# Nanobody variants against a Paenibacillaceae ACT domain-containing protein

The nanobody covers two helical stretches and the neighbouring loops of an ACT domain-containing protein from Paenibacillaceae. On this surface, threonines, a proline and a tyrosine lie among charged side chains, so a binder has to combine hydrogen bonding with nonpolar packing.

Target sequence: MTQYAGLRELAELIRRLEPELAGAQLSILAHENKEEIATLLVEGLGTKIPVQHSSGEYANHLAILRVGANKYTFAQDWREVYISEINYCACRIPPGAHGLLVRHIDYPGVIYDVSRKLAEYQINVSKLNVSREQKGKNALLISVTDEEITPTIVSAIEELPQITKVLSLQ

Starting nanobody: EVQLVESGGGLVQPGGSLTLSCAASGSTSNFKEMAWYRQAPGKKRELVAGINSGGATPYADSVKGRFTISRDNAKNSVYLQMNSLRAEDTAVYYCAVTLKSDRTTQHWGQGTLVTVSS

Computed backbone of the complex, before any changes:
Amino acid sequence: MTQYAGLRELAELIRRLEPELAGAQLSILAHENKEEIATLLVEGLGTKIPVQHSSGEYANHLAILRVGANKYTFAQDWREVYISEINYCACRIPPGAHGLLVRHIDYPGVIYDVSRKLAEYQINVSKLNVSREQKGKNALLISVTDEEITPTIVSAIEELPQITKVLSLQ
Amino acid sequence: EVQLVESGGGLVQPGGSLTLSCAASGSTSNFKEMAWYRQAPGKKRELVAGINSGGATPYADSVKGRFTISRDNAKNSVYLQMNSLRAEDTAVYYCAVTLKSDRTTQHWGQGTLVTVSS
């Protein structure tokens, strides 16, 4: 069993979030097992992309994937792999997580509005992270949930004012 | 393949009522979720009401208190009771289902036109 169980699955998630993989570039930051990590990630993405090696500053960072303007950081602590950051939003998305990623224009009520819709569908939030790229402008909300996010939940949240994109994690 | 047959659309005066029906046929499938959407000319399609296998029935804010969604699992059917209709409810209404076996894909009907006009 690989020590990176679930890493391919995380890359498969990114492929679903970024189906065209526009201008994708993979940097392997891990100090050891670079070829195994690259192979797992490329297999999960389902297509060849440029892969480079870099000197990672943090021991637990495995790789960074850049797709257009977006950046996805893969990390591992102990034996658990996860996405640790999307753009500038710290998070912890393990393989197989339920949840959603919400791109929005920054406004005071976003947590309330999204959480209200989730509660209407009887969805429990287990983690919620918010980050802004620029005050009053683009922002990101990431929620990990106990229950699967269905297409109607995505639609309901996309209909809220100031929401620009909603993506299901699973 | 799942097929959805919608019925019940038509012309109605403001304040009137209509019941939309949608029957699902094809493979014997359990639905994870059934929903009604609508699309007015020049607008994006929007969720009107949903009903999931756990019984939750969320509604768009614009129809709360006026519309009621229900389902008959034995007939694989979903219904939308529309009361106190207004001109802004004029749209093509679409039935959509999500199967337990394929949770990422919605299956859509062809739509039924509802016109609310004097």
């Amino acid at each position: 069993m690989t020590q990176y169980a679930g890493l391919r699955e995380l890359a498969e998630l990114i492929r679903r979030l970024e189906p065209e993989l526009a201008g994708a570039q993979l940097s392997i930051l891990a100090h050891e097992n670079k070829e195994e990590i690259a192979t797992l990630l490329v297999e999960g993405l389902g297509t060849k992309i440029p892969v480079q090696h870099s000197s990672g500053e943090y021991a637990n960072h495995l790789a960074i994937l850049r797709v257009g303007a977006n950046k996805y950081t893969f990390a591992q602590d102990w034996r658990e792999v996860y996405i640790s950051e999307i753009n500038y939003c710290a998070c912890r998305i393990p393989p197989g997580a339920h949840g959603l990623l919400v791109r929005h224009i920054d406004y005071p009520g976003v947590i309330y509005d999204v959480s209200r819709k989730l509660a209407e569908y009887q969805i429990n939030v287990s983690k919620l992270n918010v980050s802004r790229e620029q005050k009053g402008k683009n922002a990101l909300l990431i929620s990990v949930t106990d229950e699967e996010i269905t297409p109607t939940i995505v639609s309901a949240i996309e209909e809220l004012p100031q929401i620009t994109k909603v993506l299901s994690l699973q | 393949e799942v097929q959805l047959v919608e019925s019940g659309g038509g012309l109605v005066q403001p304040g009137g009522s209509l019941t939309l029906s949608c029957a699902a046929s094809g493979s014997t499938s359990n639905f994870k979720e059934m929903a009604w959407y609508r699309q007015a000319p020049g607008k994006k399609r929007e969720l009107v009401a949903g009903i999931n296998s756990g019984g939750a029935t969320p509604y768009a804010d614009s129809v709360k208190g006026r519309f009621t969604i229900s389902r008959d699992n034995a007939k694989n059917s979903v219904y939308l009771q529309m009361n106190s209709l207004r001109a802004e409810d004029t749209a093509v209404y679409y039935c959509a289902v999500t199967l337990k076996s394929d949770r990422t894909t919605q299956h859509w009907g062809q739509g039924t036109l509802v016109t609310v006009s004097s």

Numbering is sequential along each chain and follows no antibody scheme. All structures and binding effects here are computed estimates that experiments would have to confirm.

In the starting model, the binder's CDR1 and CDR3 loops meet the target between Glu148 and Thr152, while CDR2 rests against target Tyr121 and Gln122. The binder's framework extends the interface along both helices.

## Trial 1: E33T

E33T on the target: a probable impairment of binding. In the starting design, Glu33 of CDR1 lies against target Thr150 and Thr152 and hydrogen-bonds to them. Threonine lacks its carboxylate, a good partner for hydroxyl groups, which may be why the variant has no reliable placement on the target.

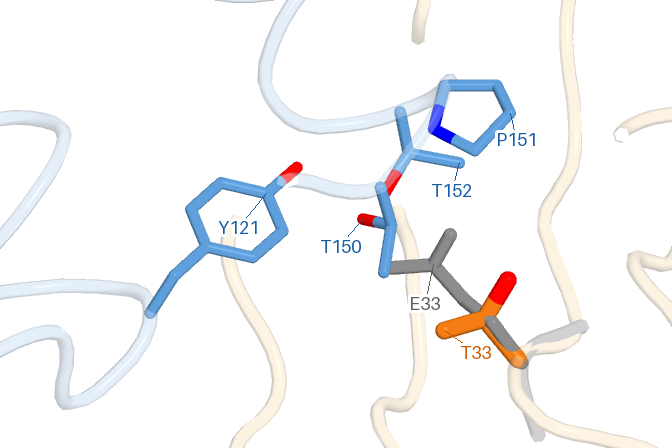
E33T laid onto the earlier pose, with the old side chain gray, the new one orange, and target Tyr121, Thr150, Pro151 and Thr152 blue. Only one of the repeated predictions is pictured each time, with dashes for its possible hydrogen bonds; a bond that most other predictions lack is treated as absent in the text.

## Trial 2: E33N/R103E

With E33N/R103E, the binder is expected to bind less tightly. Asparagine removes the charge at binder position 33. In CDR3, Arg103 forms a salt bridge with target Glu148, which a glutamate would tend to repel. Either mutation could be responsible, and the complex is too uncertain to show new contacts.

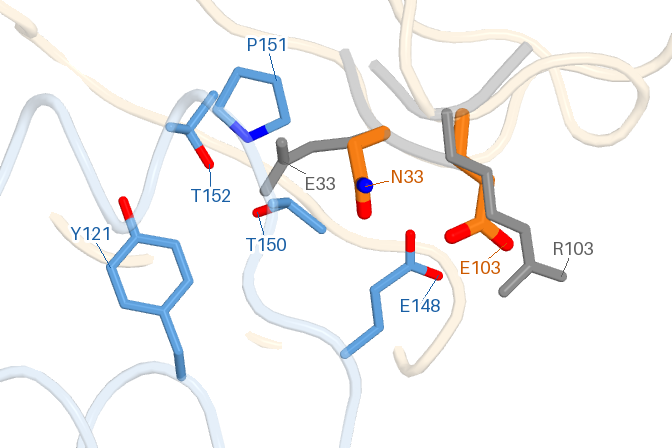
E33N/R103E laid onto the earlier pose, with target Tyr121, Glu148, Thr150, Pro151 and Thr152.

## Trial 3: E33S

The thing to know about E33S is that it weakens the predicted interaction. Serine can form hydrogen bonds, but its small neutral side chain seems a poor substitute for glutamate beside the target threonines. No dependable binding geometry emerges.

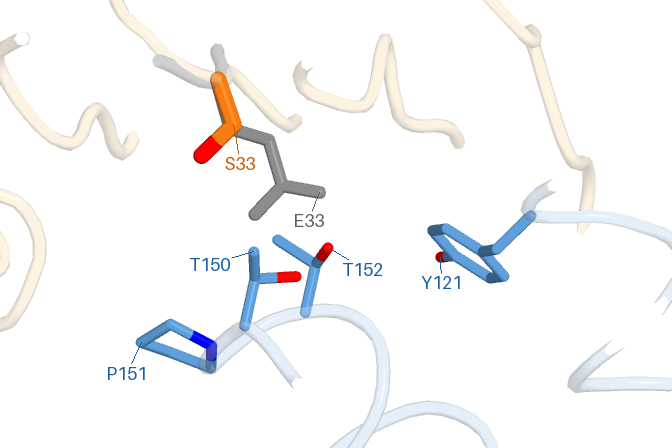
E33S laid onto the earlier pose, near target Tyr121, Thr150, Pro151 and Thr152.

## Trial 4: E33Q

E33Q yields a binder predicted to grip the target less firmly than the starting design. Glutamine keeps the length of binder Glu33 but turns its carboxylate into an amide. Although the new contacts are unresolved, this suggests that reach alone does not satisfy target Thr150 and Thr152.

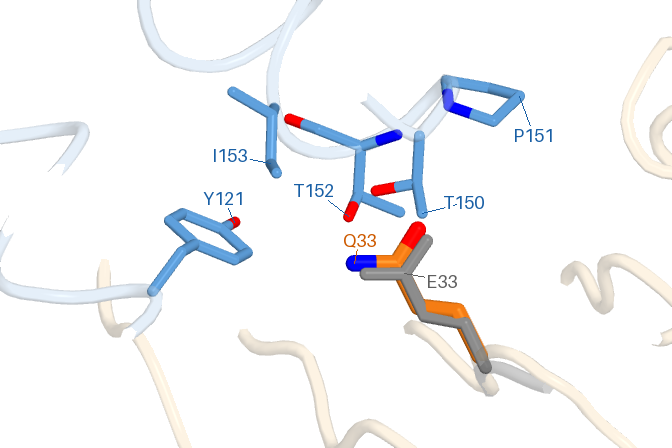
E33Q laid onto the earlier pose, with target Tyr121 and Thr150 through Ile153.

## Trial 5: E33D/Q106K

Relative to the starting design, E33D/Q106K makes the modelled interaction weaker. Aspartate keeps the binder's acid on a shorter side chain, while lysine puts a charge where Gln106 of CDR3 touches target Pro151. The variant cannot be placed with confidence, and the effects of the mutations cannot be separated.

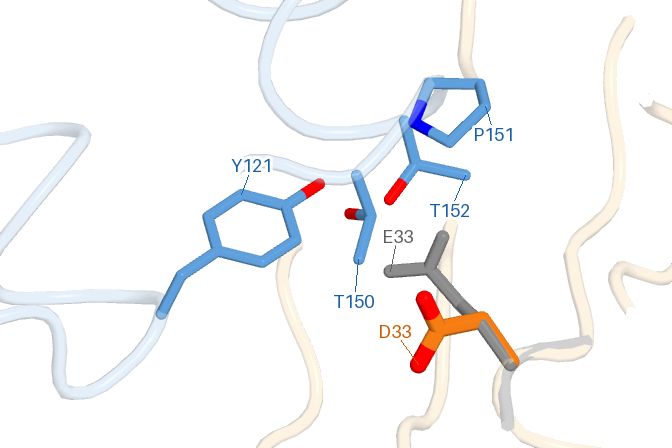
E33D laid onto the earlier pose, beside target Tyr121, Thr150, Pro151 and Thr152.

## Trial 6: E33N/T98W

Within the binder, E33N/T98W decreases predicted affinity. The acid facing the target threonines is removed, and a bulky tryptophan replaces CDR3's Thr98 against target Pro151. Poorer hydrogen bonding and crowding are both plausible, but there is no trustworthy structure to decide between them. The starting design remains the best so far.

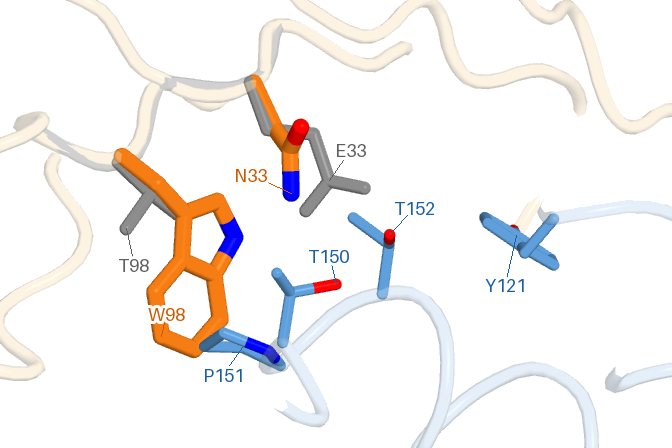
E33N/T98W laid onto the earlier pose, with target Tyr121, Thr150, Pro151 and Thr152.

## Trial 7: Q106L

Q106L on the target: a probable improvement in predicted binding. Binder Leu106 rests on target Pro151 as the glutamine does, and its hydrocarbon side chain presumably suits the nonpolar proline ring better. The gain comes even though framework Leu47 loses its packing against target Thr152. Q106L is carried forward.

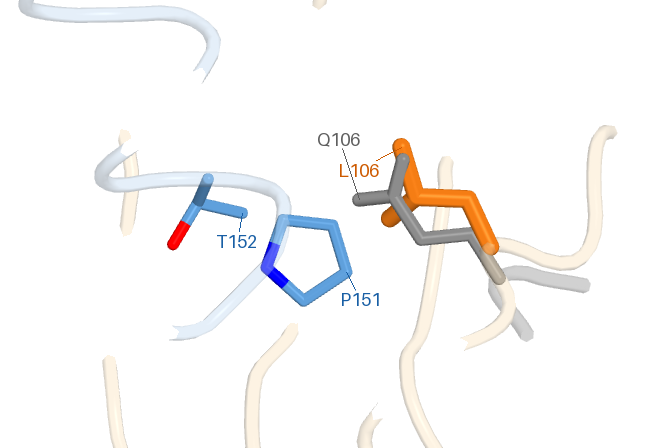
Q106L beside target Pro151 and Thr152.

## Trial 8: E33D

With E33D, the binder is expected to bind less tightly than the best design so far. The charge stays, but the side chain loses a methylene group. In this background the shorter acid may struggle to reach target Thr150 and Thr152, though the model is too uncertain to show it.

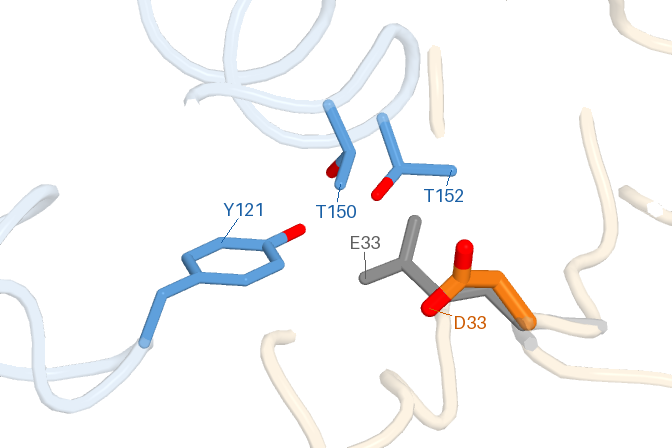
E33D laid onto the earlier pose, with target Tyr121, Thr150 and Thr152.

## Trial 9: E33H/T98Y

The main point about E33H/T98Y is that it greatly weakens the computed interaction. Rings replace both the binder's acid at target Thr150 and Thr152 and its small threonine at target Pro151. Added bulk and lost charge may each contribute, and the variant has no well-defined placement.

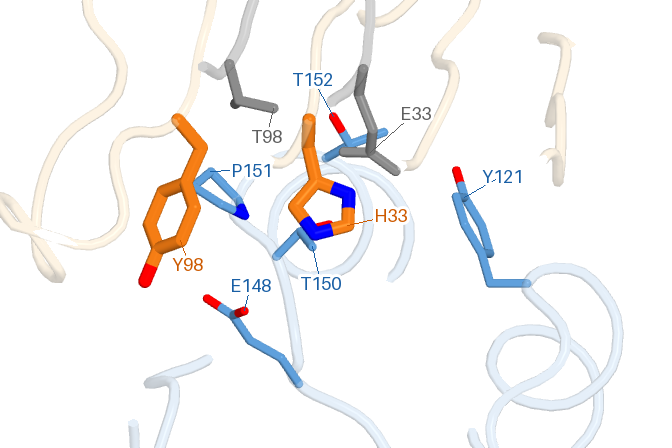
E33H/T98Y with target Tyr121, Glu148, Thr150, Pro151 and Thr152.

## Trial 10: A56R

A56R yields a binder expected to grip far less firmly than the best design so far. In that design, Ala56 of CDR2 only grazes target Glu120. An arginine might seem able to pair with this acid, yet no reliable complex results. So slight an original contact does not explain so large a loss.

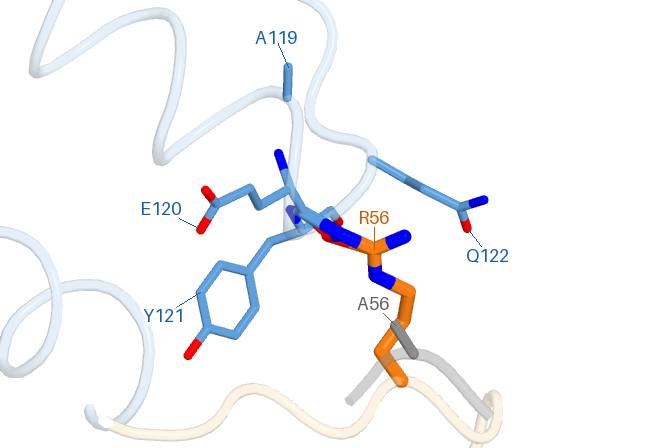
A56R beside target Ala119, Glu120, Tyr121 and Gln122.

## Trial 11: E33V

Relative to the best design so far, E33V makes the predicted interaction much weaker. Valine's branched, nonpolar side chain cannot reproduce the hydrogen bonds from binder Glu33 to target Thr150 and Thr152. Their loss is the likely cause, although the variant's own contacts remain uncertain.

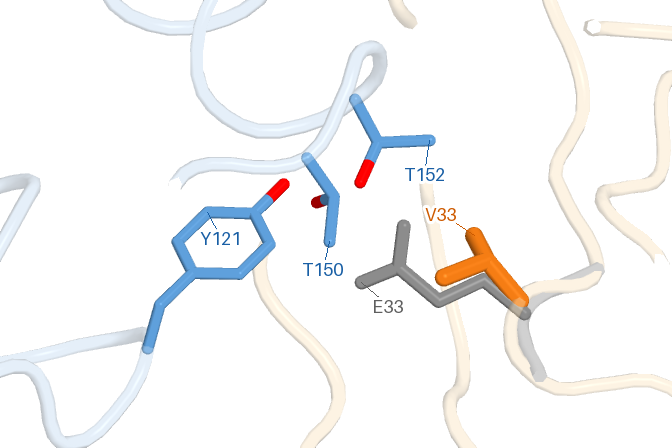
E33V laid onto the earlier pose, near target Tyr121, Thr150 and Thr152.

## Trial 12: E33L/T104V

Within the binder, E33L/T104V sharply decreases computed affinity. Leucine offers the target threonines no polar group, and valine replaces Thr104 of CDR3, which only brushes target Pro151. No clear binding mode remains. The earlier single mutations point to position 33, but T104V may add to the loss.

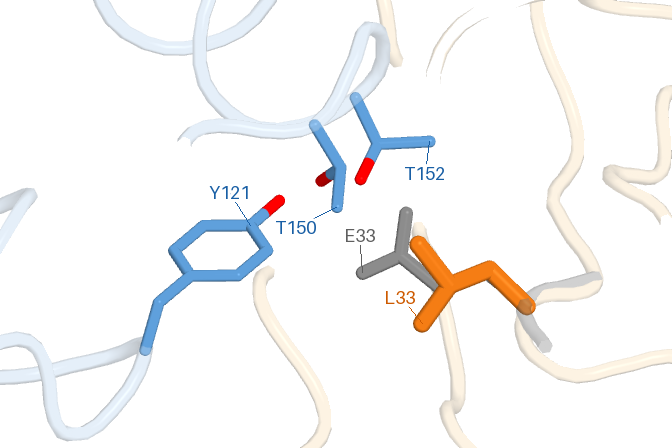
E33L laid onto the earlier pose, with target Tyr121, Thr150 and Thr152.

## Trial 13: L106Y

L106Y on the target: probably a large impairment, by the prediction. Binder Leu106 sits against target Pro151, whereas the tyrosine variant cannot be positioned reliably. Aromatic rings often pack well on proline, but this one may be too large or rigid for the space. Leu106 stays.

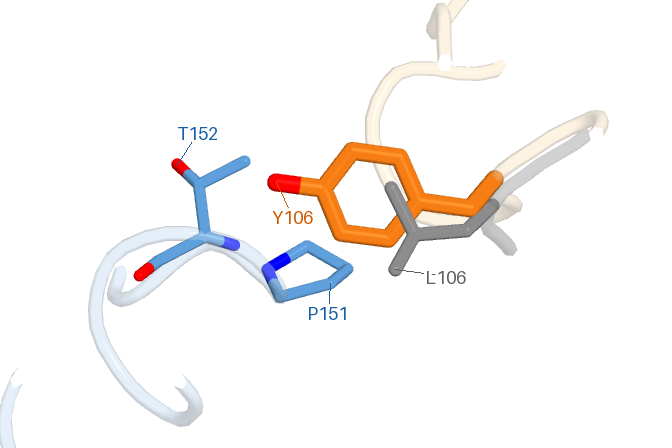
L106Y laid onto the earlier pose, beside target Pro151 and Thr152.

## Trial 14: R103Y

With R103Y, the binder is expected to bind more tightly. Binder position 103 gives up its salt bridge to target Glu148, but the tyrosine still lies against that residue and also reaches target Ile149 and Gln170. Broader packing apparently outweighs the lost charge pair, which is often worth little when exposed to water. Binder Lys32 and Leu47 also regain packing against target Glu148 and Thr152, respectively. R103Y is kept alongside Q106L.

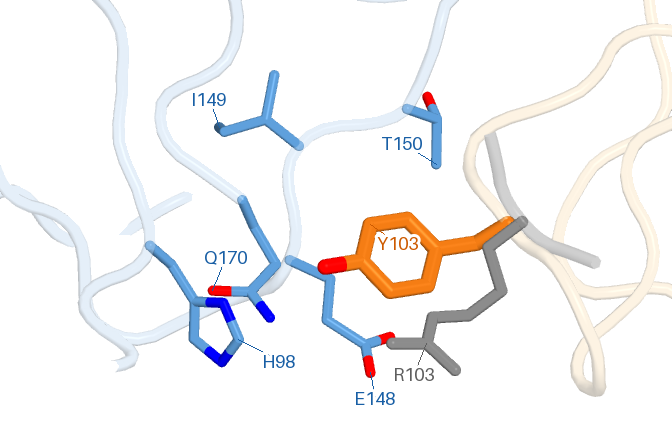
R103Y among target His98, Glu148, Ile149, Thr150 and Gln170.

## Trial 15: E33D/P58I

The thing to know about E33D/P58I is that it greatly strengthens the predicted interaction. Binder Asp33 keeps the hydrogen bonds to target Thr150 and Thr152 and now bonds to target Tyr121 as well. In CDR2, Pro58 touches only that tyrosine, while Ile58 spreads across target Lys117, Tyr121 and Ala156. Binder Asn52 also comes against Tyr121, and binder Tyr59 gains a backbone hydrogen bond to Lys117.

E33D alone is unfavorable in trial 8, so its fit appears to depend on its surroundings. Ile58 may seat the binder in a way that suits the shorter acid, but Tyr103 is also new since that trial, and no variant isolates P58I. Both mutations are carried forward.

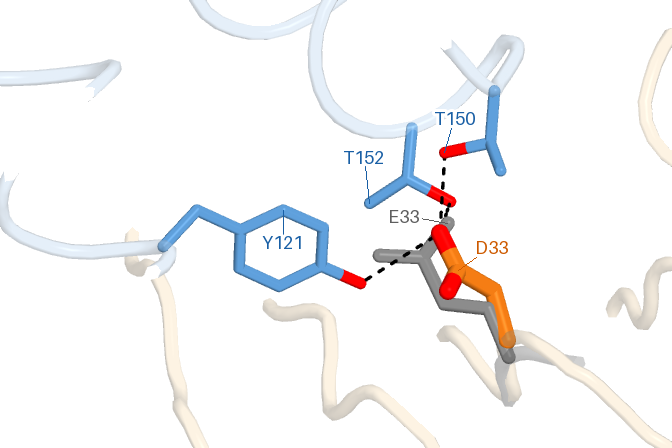
E33D with target Tyr121, Thr150 and Thr152.

## Trial 16: G50P/Y103Q

G50P/Y103Q yields a binder predicted to grip less firmly than the best design so far. In CDR2, Pro50 presses on target Tyr121 and Thr152, which the glycine scarcely reaches. Binder Gln103 hydrogen-bonds to target Glu148 but gives up the tyrosine's contacts with target Ile149 and Gln170, including a hydrogen bond to the latter. Binder Lys32 also loses its packing and salt bridge with Glu148, and binder Leu47 its packing with Thr152. These losses seem to outweigh the gains, though neither mutation can be blamed alone.

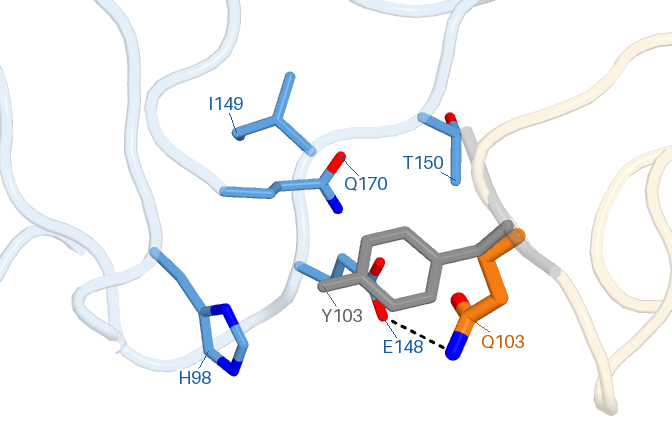
Y103Q among target His98, Glu148, Ile149, Thr150 and Gln170.

## Trial 17: A56T/T57L

Relative to the best design so far, A56T/T57L makes the modelled interaction far weaker. Binder Ala56 now rests on target Tyr121 and Gln122, while binder Thr57 skims target Glu120 and Tyr121. Neither replacement holds a consistent contact, and binder Asn52 loses both its packing on Tyr121 and its hydrogen bond to that residue's backbone. The larger side chains may keep CDR2 from seating.

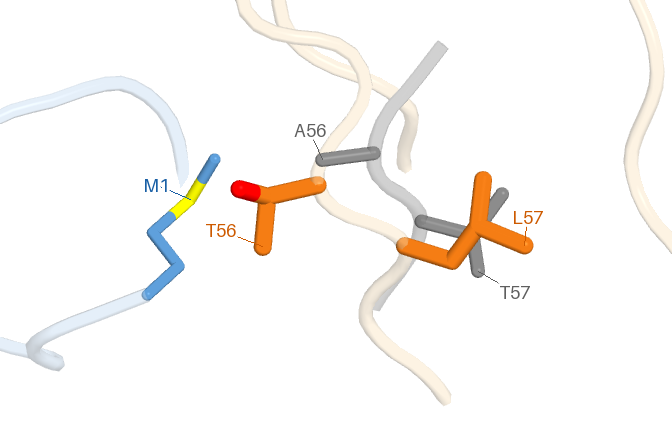
A56T/T57L with the old binder laid onto the new pose, showing target Met1.

## Trial 18: D33G

Within the binder, D33G greatly decreases expected affinity. Glycine removes the side chain that hydrogen-bonds to target Tyr121, Thr150 and Thr152, and it may also loosen CDR1. The variant has no reliable placement, and Asp33 is retained.

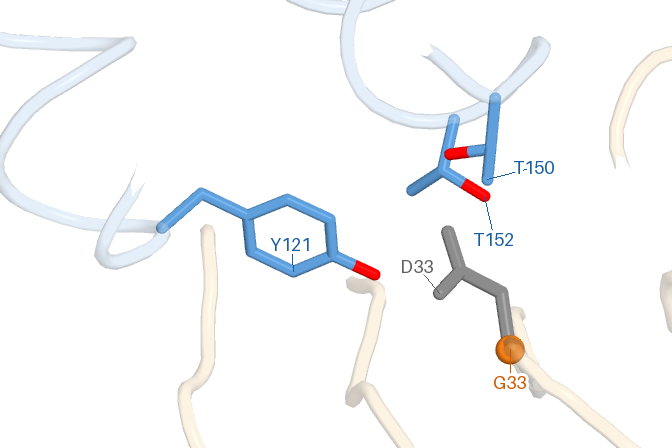
D33G laid onto the earlier pose, with target Tyr121, Thr150 and Thr152.

## What this target wants from a binder

The best design overall comes from trial 15 and carries E33D/P58I/R103Y/Q106L. It is predicted to bind far better than the start, and its interface is modelled with confidence.

Final sequence: EVQLVESGGGLVQPGGSLTLSCAASGSTSNFKDMAWYRQAPGKKRELVAGINSGGATIYADSVKGRFTISRDNAKNSVYLQMNSLRAEDTAVYYCAVTLKSDYTTLHWGQGTLVTVSS

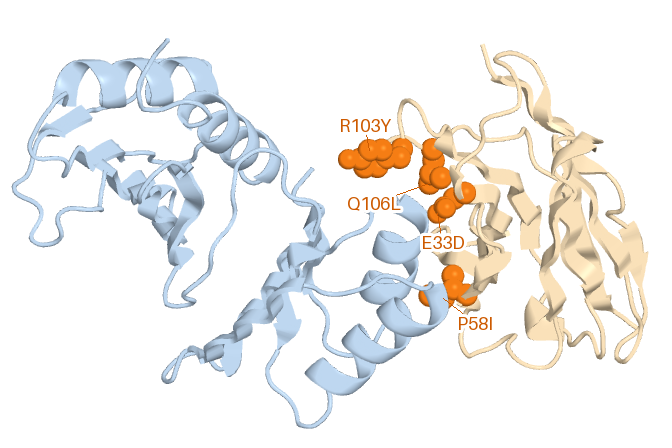
The final complex, with the target pale blue, the binder pale orange, and the side chains that differ from the start as orange spheres.

The predictions favor an acid at binder position 33, facing target Thr150 and Thr152. Glutamate is preferred in the earlier backgrounds, while aspartate does well in the company of Ile58 and Tyr103, where it also engages target Tyr121. Every variant without an acid here ranks lower.

Around this polar anchor, they favor side chains that pack well: isoleucine at binder position 58 across both target helices, tyrosine at 103 against target Glu148, Ile149 and Gln170, and leucine at 106 on target Pro151. Framework Tyr37 and Leu47 meet target Ser155 and Ala156, and binder Lys32, Asp61 and Lys64 form salt bridges with target Glu148, Lys117 and Glu120, respectively, although no mutation tests these residues.

The predictions argue against arginine at binder position 56 and tyrosine at 106. On the weaker evidence of paired mutations, they also favor keeping Gly50 and Thr57 and avoiding large aromatic side chains at binder position 98.